# Mutations in a minibinder against a STAS domain-containing protein

The target was a STAS domain-containing protein from Planctomycetota.

Target sequence: MAIKYHYLRVKDVQDVVVAEFIQSSILDETAIDRVGKEFEQLILEAATAKKLLLNFRAIEYMSSAMIGKLILLNKNCKNAKIKFKVCNVTGNILEVFQIMKIGKVIDIQKDEKSAIAAFSGPSIGKWFGLS

Starting binder: SADAKVDRLLALSGFPGDPEDAKARAGIDEDGDPIAENKELLAAKKRRAARVTDPAILKEVKNQIKVVELLIEQFEEIEAAQ

In silico complex, binder last:
Amino acid sequence: MAIKYHYLRVKDVQDVVVAEFIQSSILDETAIDRVGKEFEQLILEAATAKKLLLNFRAIEYMSSAMIGKLILLNKNCKNAKIKFKVCNVTGNILEVFQIMKIGKVIDIQKDEKSAIAAFSGPSIGKWFGLS
Amino acid sequence: SADAKVDRLLALSGFPGDPEDAKARAGIDEDGDPIAENKELLAAKKRRAARVTDPAILKEVKNQIKVVELLIEQFEEIEAAQ
């Protein structure tokens, strides 16, 4: 069932579903649960093009609960064979990602332009058969 | 050290501590083994959870434990697929 986005702004750019956080922080548990639902909707919207980008430009704080939702989104994208990337991860969020080694499981790109260009390169999913 | 990473992650979540001192002591190694490092981090977080009495800090530590557990699962899935 399609849902209305409250916490994400979603657009299509060159066959990539691009989602961007609207708010600088999302701390309320009900809001975090809603973002999880919106992440599930993104998978449905990316079902044809198989390319999803999440842009962190606006968000300045990311609770551990929200990071959990992000990691689940990455797993669900892998299961659906959707190429998933994130971009504009900076500041304290980038430091959390570095400490926890999130960049080893989630493809982190500098900005939206670099991420869009990177979707034309080799897919992480394709090399599962080469190992 | 893994304890310094626990301190730094709590400071980044808004709890007391010197964020710059904890950052320096954490010694982030981007080339390190993510499974081994996150298992050490998990053990350190569980030790902290056993000592913490402030309910809000305990809730955050427990939430961070869940995140690290999810990451270890995904690291192990990637390794098994190689």

All structures here were predicted, and every outcome was computed from them rather than measured.

## Contacts around the target's K101 and S64

The first variant changed E to F at position 37 in binder helix 3, where the glutamate formed a salt bridge with the target's K101. It scored below the starting design. F37 still touched K101, but the binder shifted and helix 1 lost contacts, probably because a neutral ring could not replace the charge pair.

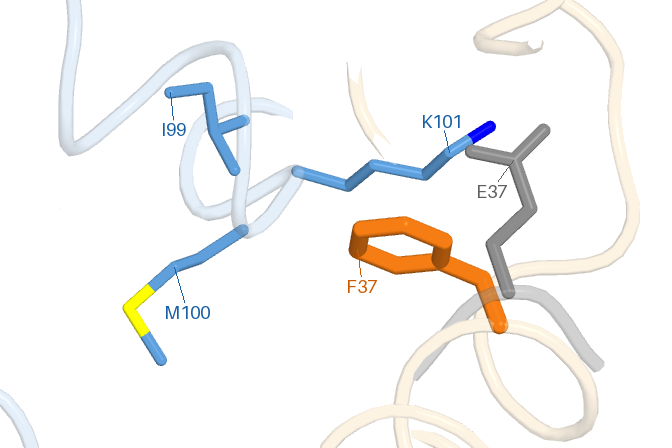
E to F at position 37 near the target's I99, M100 and K101, with the old side chain gray, the new one orange and target residues blue. These views use one predicted model apiece and draw its polar contacts as dashes; the text goes by what most predictions agree on, which may be fewer bonds.

Two mutations in helix 4 followed: Q to L at position 64, which grazed the target's S64, and A to D at position 81, which had no steady contact. The predicted effect was strongly negative. L64 rested against S64 but could not hydrogen bond with its hydroxyl, and D81 made no lasting contact. Neither was tested alone.

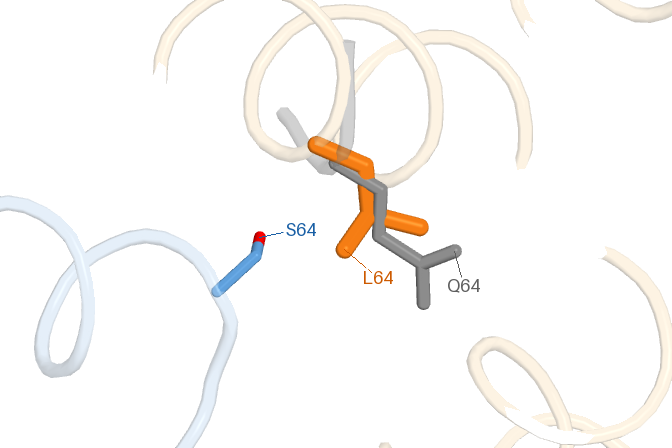
Q to L at position 64, beside the target's S64.

Another variant combined N to D at position 63 with Q to N at position 64, both originally at the fringe of the target's S64. It was predicted to stabilize the complex and became the best design so far. Both new residues lay against S64, and N64 hydrogen bonded to it, suggesting that the shorter amide suited this serine.

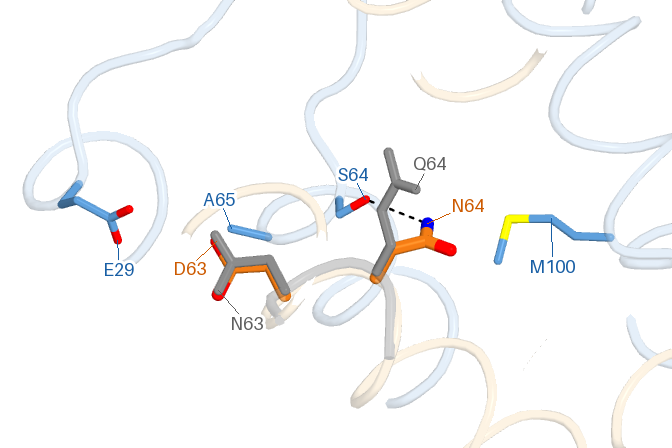
N to D at position 63 and Q to N at position 64, near the target's E29, S64 and A65.

Next, D to S at loop position 29 was paired with F to Y at position 75 in helix 4. The aspartate's backbone had hydrogen bonded to the target's K101, and the phenylalanine had touched K101, K104 and V105. This variant scored below the best design so far. Y75 kept those neighbors and added a bond to the K101 backbone, but S29 lost steady contact, which may have outweighed the addition.

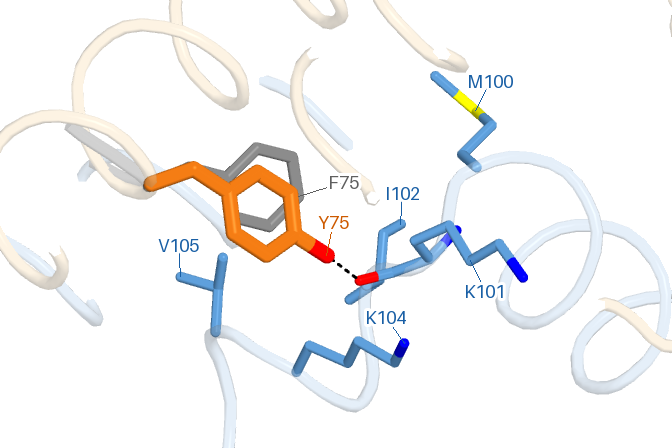
F to Y at position 75, among the target's K101, K104 and V105.

## The surface from E95 to K101 and its neighbors

In helix 1, R to Y at position 8 replaced an arginine that formed a salt bridge with the target's E95 and touched I99. The predicted effect was positive, and the mutation was kept. Y8 hydrogen bonded to E95 and lay against both residues, while the binder's K23 took over the salt bridge. Tyrosine probably suited this mixed surface by offering both a ring and a hydroxyl.

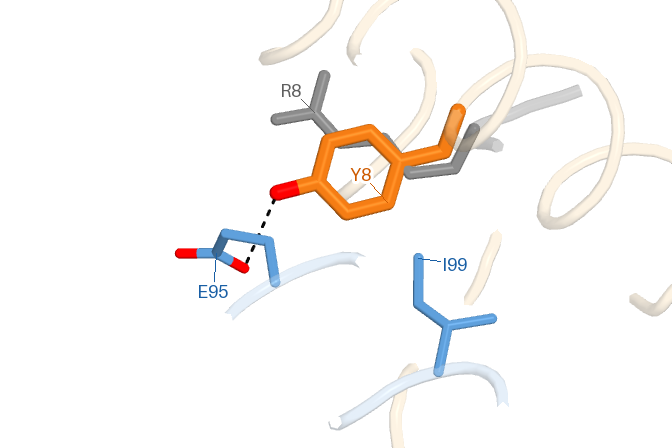
R to Y at position 8, beside the target's E95 and I99.

The next variant carried K to Y at position 23 in helix 2, the new partner of the target's E95, and V to Y at position 67 in helix 4, which touched the target's S64, I67 and M100. It scored far below the best design so far. Y23 made no steady contact, while Y67 reached further, to G68 and I71. The lost salt bridge, crowding by Y67, or both may have been responsible.

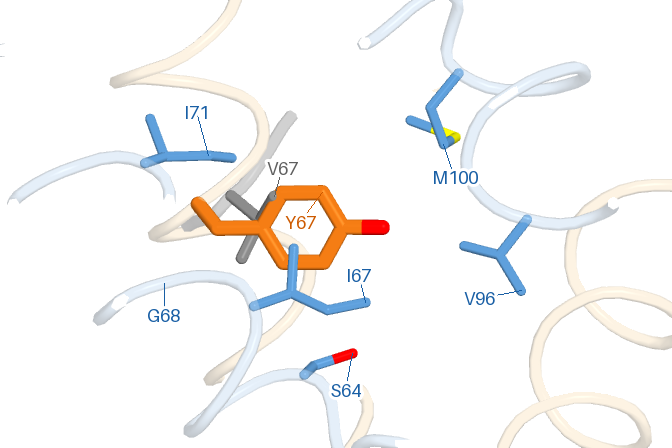
V to Y at position 67, among the target's S64, I67, G68, I71 and M100.

E to P at position 37 altered the binder's salt-bridge partner for the target's K101. This was predicted to destabilize the complex greatly. P37 touched M100 instead, the binder moved, and helix 1 lost contacts. Besides lacking the charge, proline may have disturbed helix 3.

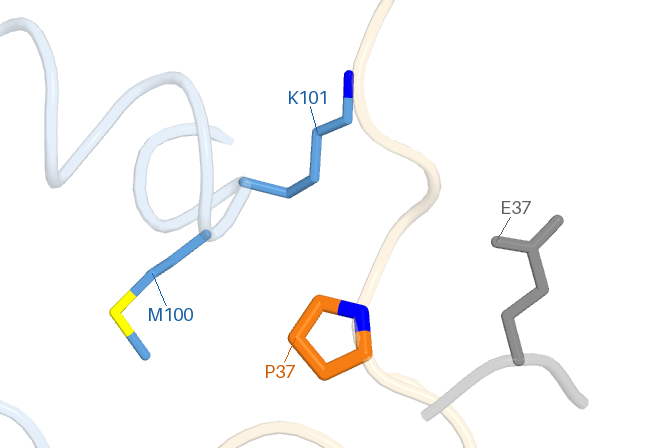
E to P at position 37 near the target's M100 and K101, with the old binder overlaid on the new pose.

N to L at position 38 in helix 3 came with N to Q at position 64. These asparagines had hydrogen bonded to the target's M100 backbone and to S64, respectively. The predicted effect was strongly negative. Both replacements only brushed the target and the binder shifted, suggesting that one or both bonds helped to position it.

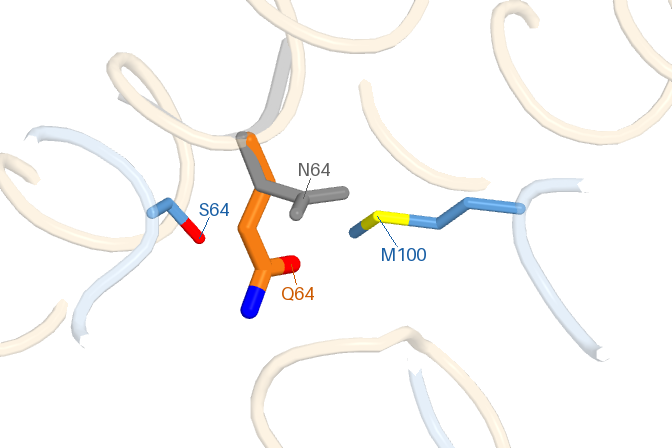
N to Q at position 64, near the target's S64 and M100.

In the binder's loop, I to P at position 28 was combined with D to E at position 29. The old residues had touched the target's I99 and formed a backbone bond to K101, respectively. The variant scored far below the best design so far. P28 lost contact, E at position 29 scarcely reached K101, and the binder shifted. Proline may have reshaped the loop, though its effect was not isolated.

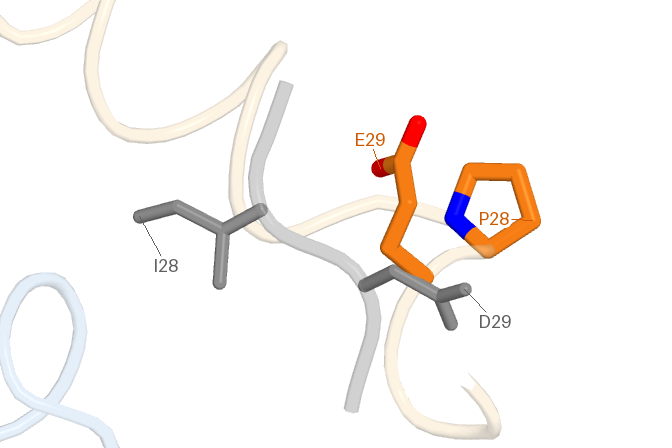
I to P at position 28 and D to E at position 29, with the old binder overlaid on the new pose and no target residue close enough to draw.

## Polar contacts and peripheral positions

D to H at position 63 replaced an aspartate that touched the target's S64 and sat near the like charge of its E29. The predicted effect was negative. H63 touched S64 and A65, while the binder's S13 lost contact with the target's Y61. The ring's bulk may have cost more than relieving the repulsion gained.

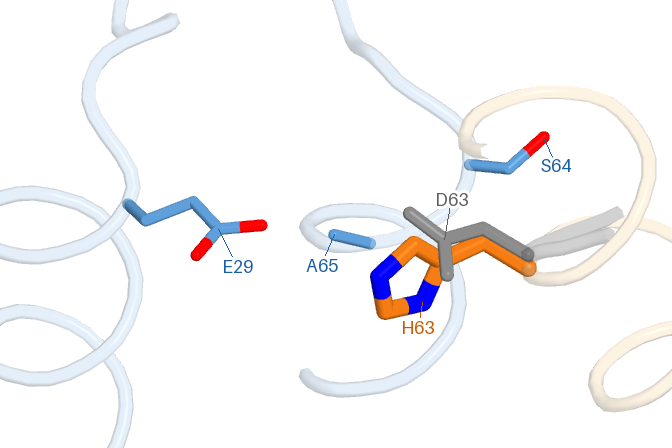
D to H at position 63, near the target's E29, S64 and A65.

F to L at loop position 15 and K to L at position 45 in helix 3 changed residues with no steady target contact. The predicted effect was about neutral, and the pair was not kept. Neither leucine engaged the target, consistent with both lying outside the interface.

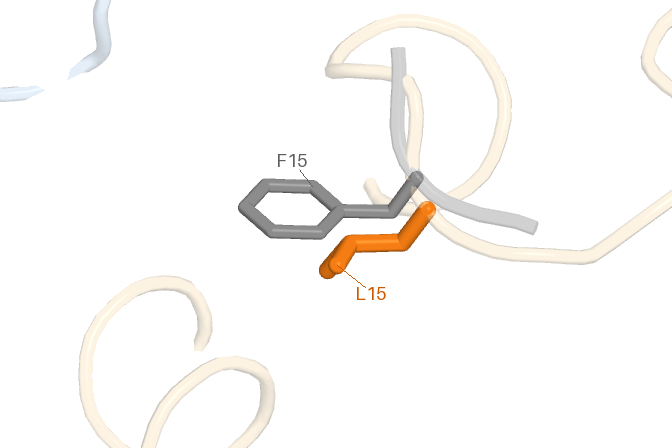
F to L at position 15, with no target residue close enough to draw.

N to D at position 38 altered only the residue bonded to the target's M100 backbone. It was predicted to destabilize the complex severely. D38 merely skimmed I99, M100 and K101. Asparagine can donate a hydrogen bond to a backbone carbonyl, whereas aspartate and the earlier leucine cannot, which would explain both results.

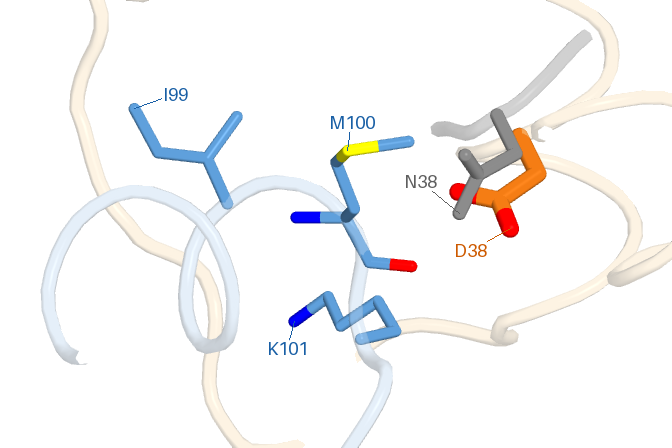
N to D at position 38, near the target's I99, M100 and K101.

K to L at position 45, away from the target, was tried again with L to M at position 70 in helix 4, which grazed the target's I71. This variant scored above the best design so far, and both mutations were kept. L45 made no steady contact, but M70 lay against the target's I71 and L72. Methionine's flexible reach into this hydrophobic patch was the likelier cause, although it was not tested alone.

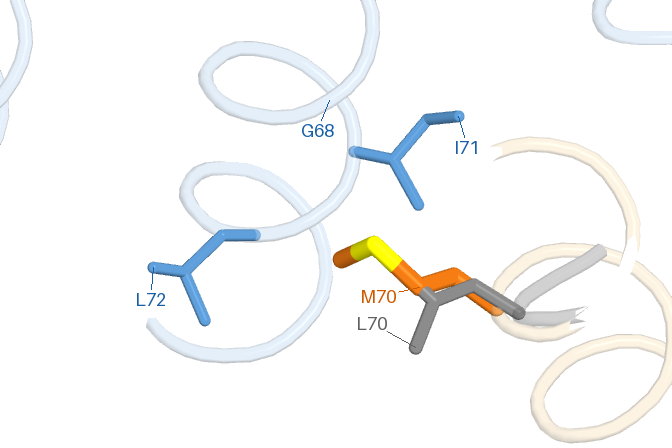
L to M at position 70, near the target's G68, I71 and L72.

## Helices 1 and 4 and the flanking charges

L to E at position 12 in helix 1 was paired with V to F at position 67. The leucine had touched the target's N92 and V96, and the valine its S64, I67 and M100. The predicted effect was negative. E12 hydrogen bonded to N92 but left V96, while F67 added contact with I71. Lost hydrophobic cover or, as with tyrosine, excess bulk at position 67 could account for this.

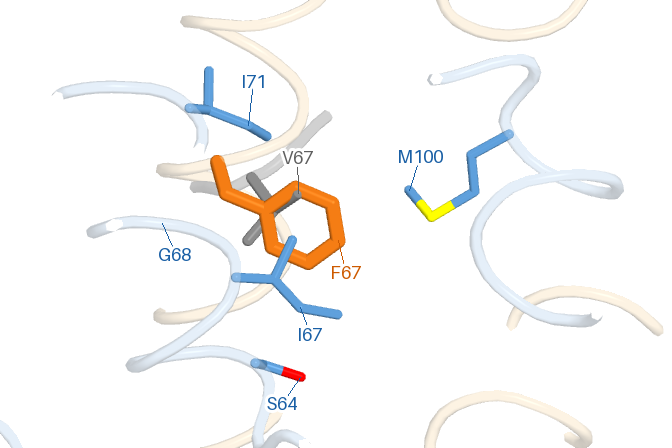
V to F at position 67, among the target's S64, I67, I71 and M100.

K to L at position 5 in helix 1, which touched the target's I99, came with D to E at position 21 in helix 2, which had no steady contact. The variant scored about level with the best design so far and was not adopted. L5 still touched I99 and E21 remained uninvolved, suggesting that position 5 mainly supplied a nonpolar surface.

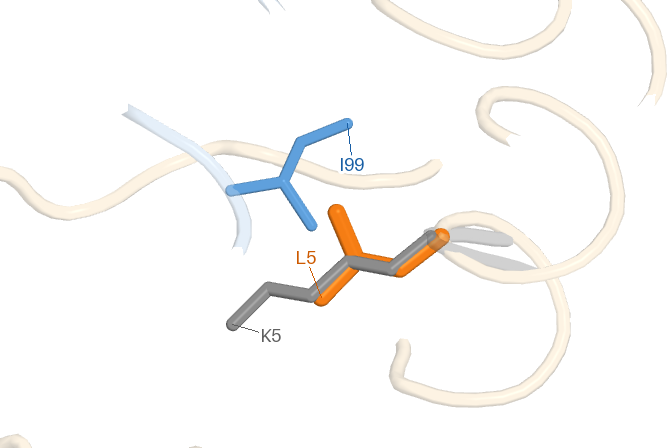
K to L at position 5, beside the target's I99.

Y to R at position 8 reverted the tyrosine that bonded to the target's E95 and touched I99. This was predicted to destabilize the complex. R8 regained its salt bridge with E95, but the binder's K23 lost its own. Tyrosine's advantage may therefore have included leaving E95 available to K23.

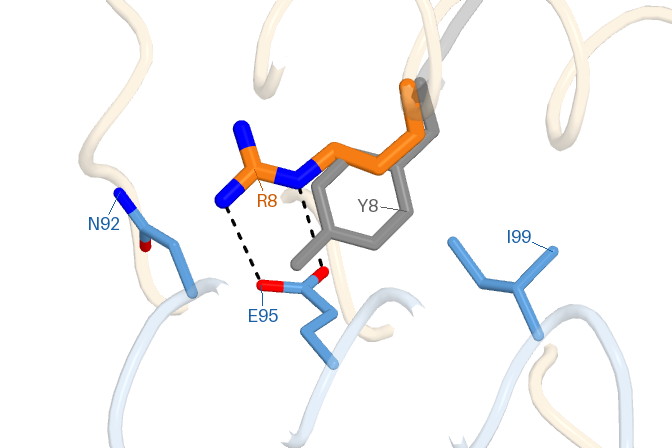
Y to R at position 8, near the target's N92, E95 and I99.

Helix 4 then received L to Y at position 71 and Q to H at position 74. The leucine had touched the target's I71, M100 and I102, while the glutamine had bonded to its I71 backbone and N74 and touched V105. Little change was predicted, and neither mutation was kept. Y71 exchanged I71 and M100 for V105 and a bond to the K101 backbone. H74 kept the N74 bond and reached the target's K75 and K78, but lost the backbone bond. Gains and losses apparently balanced.

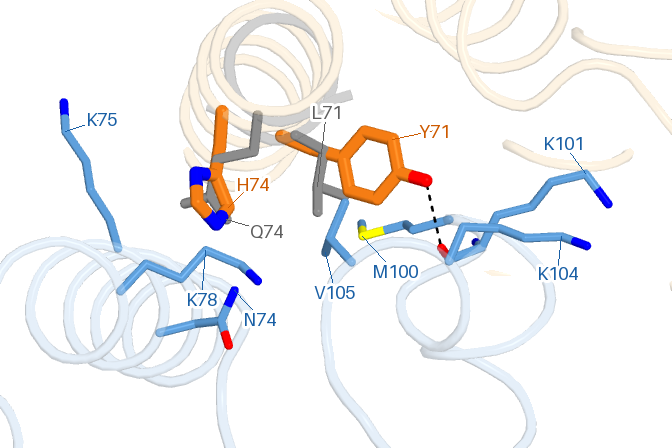
L to Y at position 71 and Q to H at position 74, near the target's N74, K75, K78, M100, K101 and V105.

E to D at position 37, the partner of the target's K101, was combined with D to N at position 63, near the target's E29. The predicted effect was about neutral, and the pair was not adopted. D37 preserved the salt bridge, supporting the importance of charge there. N63 removed the repulsion, but the binder's N64 lost its bond to S64, perhaps cancelling any benefit.

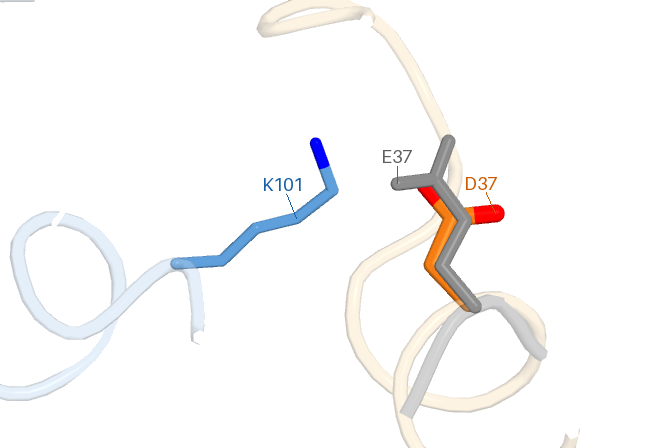
E to D at position 37, beside the target's K101.

## What the predictions favored

The best design overall carried Y8, L45, D63, N64 and M70. It scored far above the start, with a confidently predicted interface.

Final binder: SADAKVDYLLALSGFPGDPEDAKARAGIDEDGDPIAENKELLAALKRRAARVTDPAILKEVKDNIKVVEMLIEQFEEIEAAQ

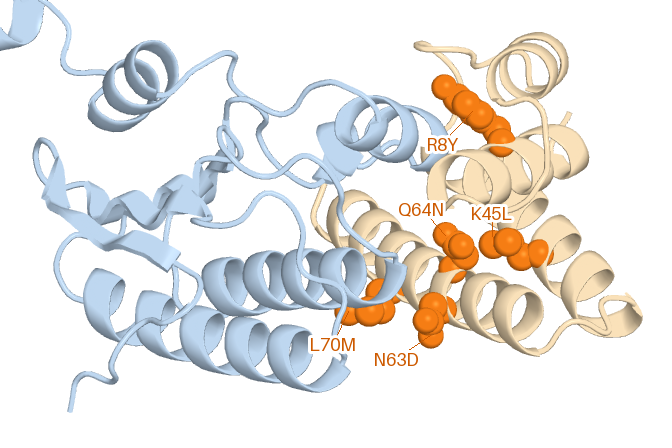
The final complex, with the target pale blue, the binder pale orange and side chains that differ from the start as orange spheres.

The predictions favored nonpolar cover for the target's V96, I99 and M100, supplied by binder L9, L12, I28, V67 and L71, and for its I71 and L72, reached by M70. Around this core, they favored an asparagine at binder position 38 for the M100 backbone, an acid at 37 for K101, and Y8 with K23 for E95. Small polar residues at 63 and 64 suited the target's S64.

The predictions disfavored losing the hydrogen-bond donor at position 38 or the charge at 37, and placing histidine at 63. On evidence from paired mutations only, they also argued against aromatic rings at 67, leucine or glutamine at 64, an acid at 12, and changes to the loop at 28 and 29.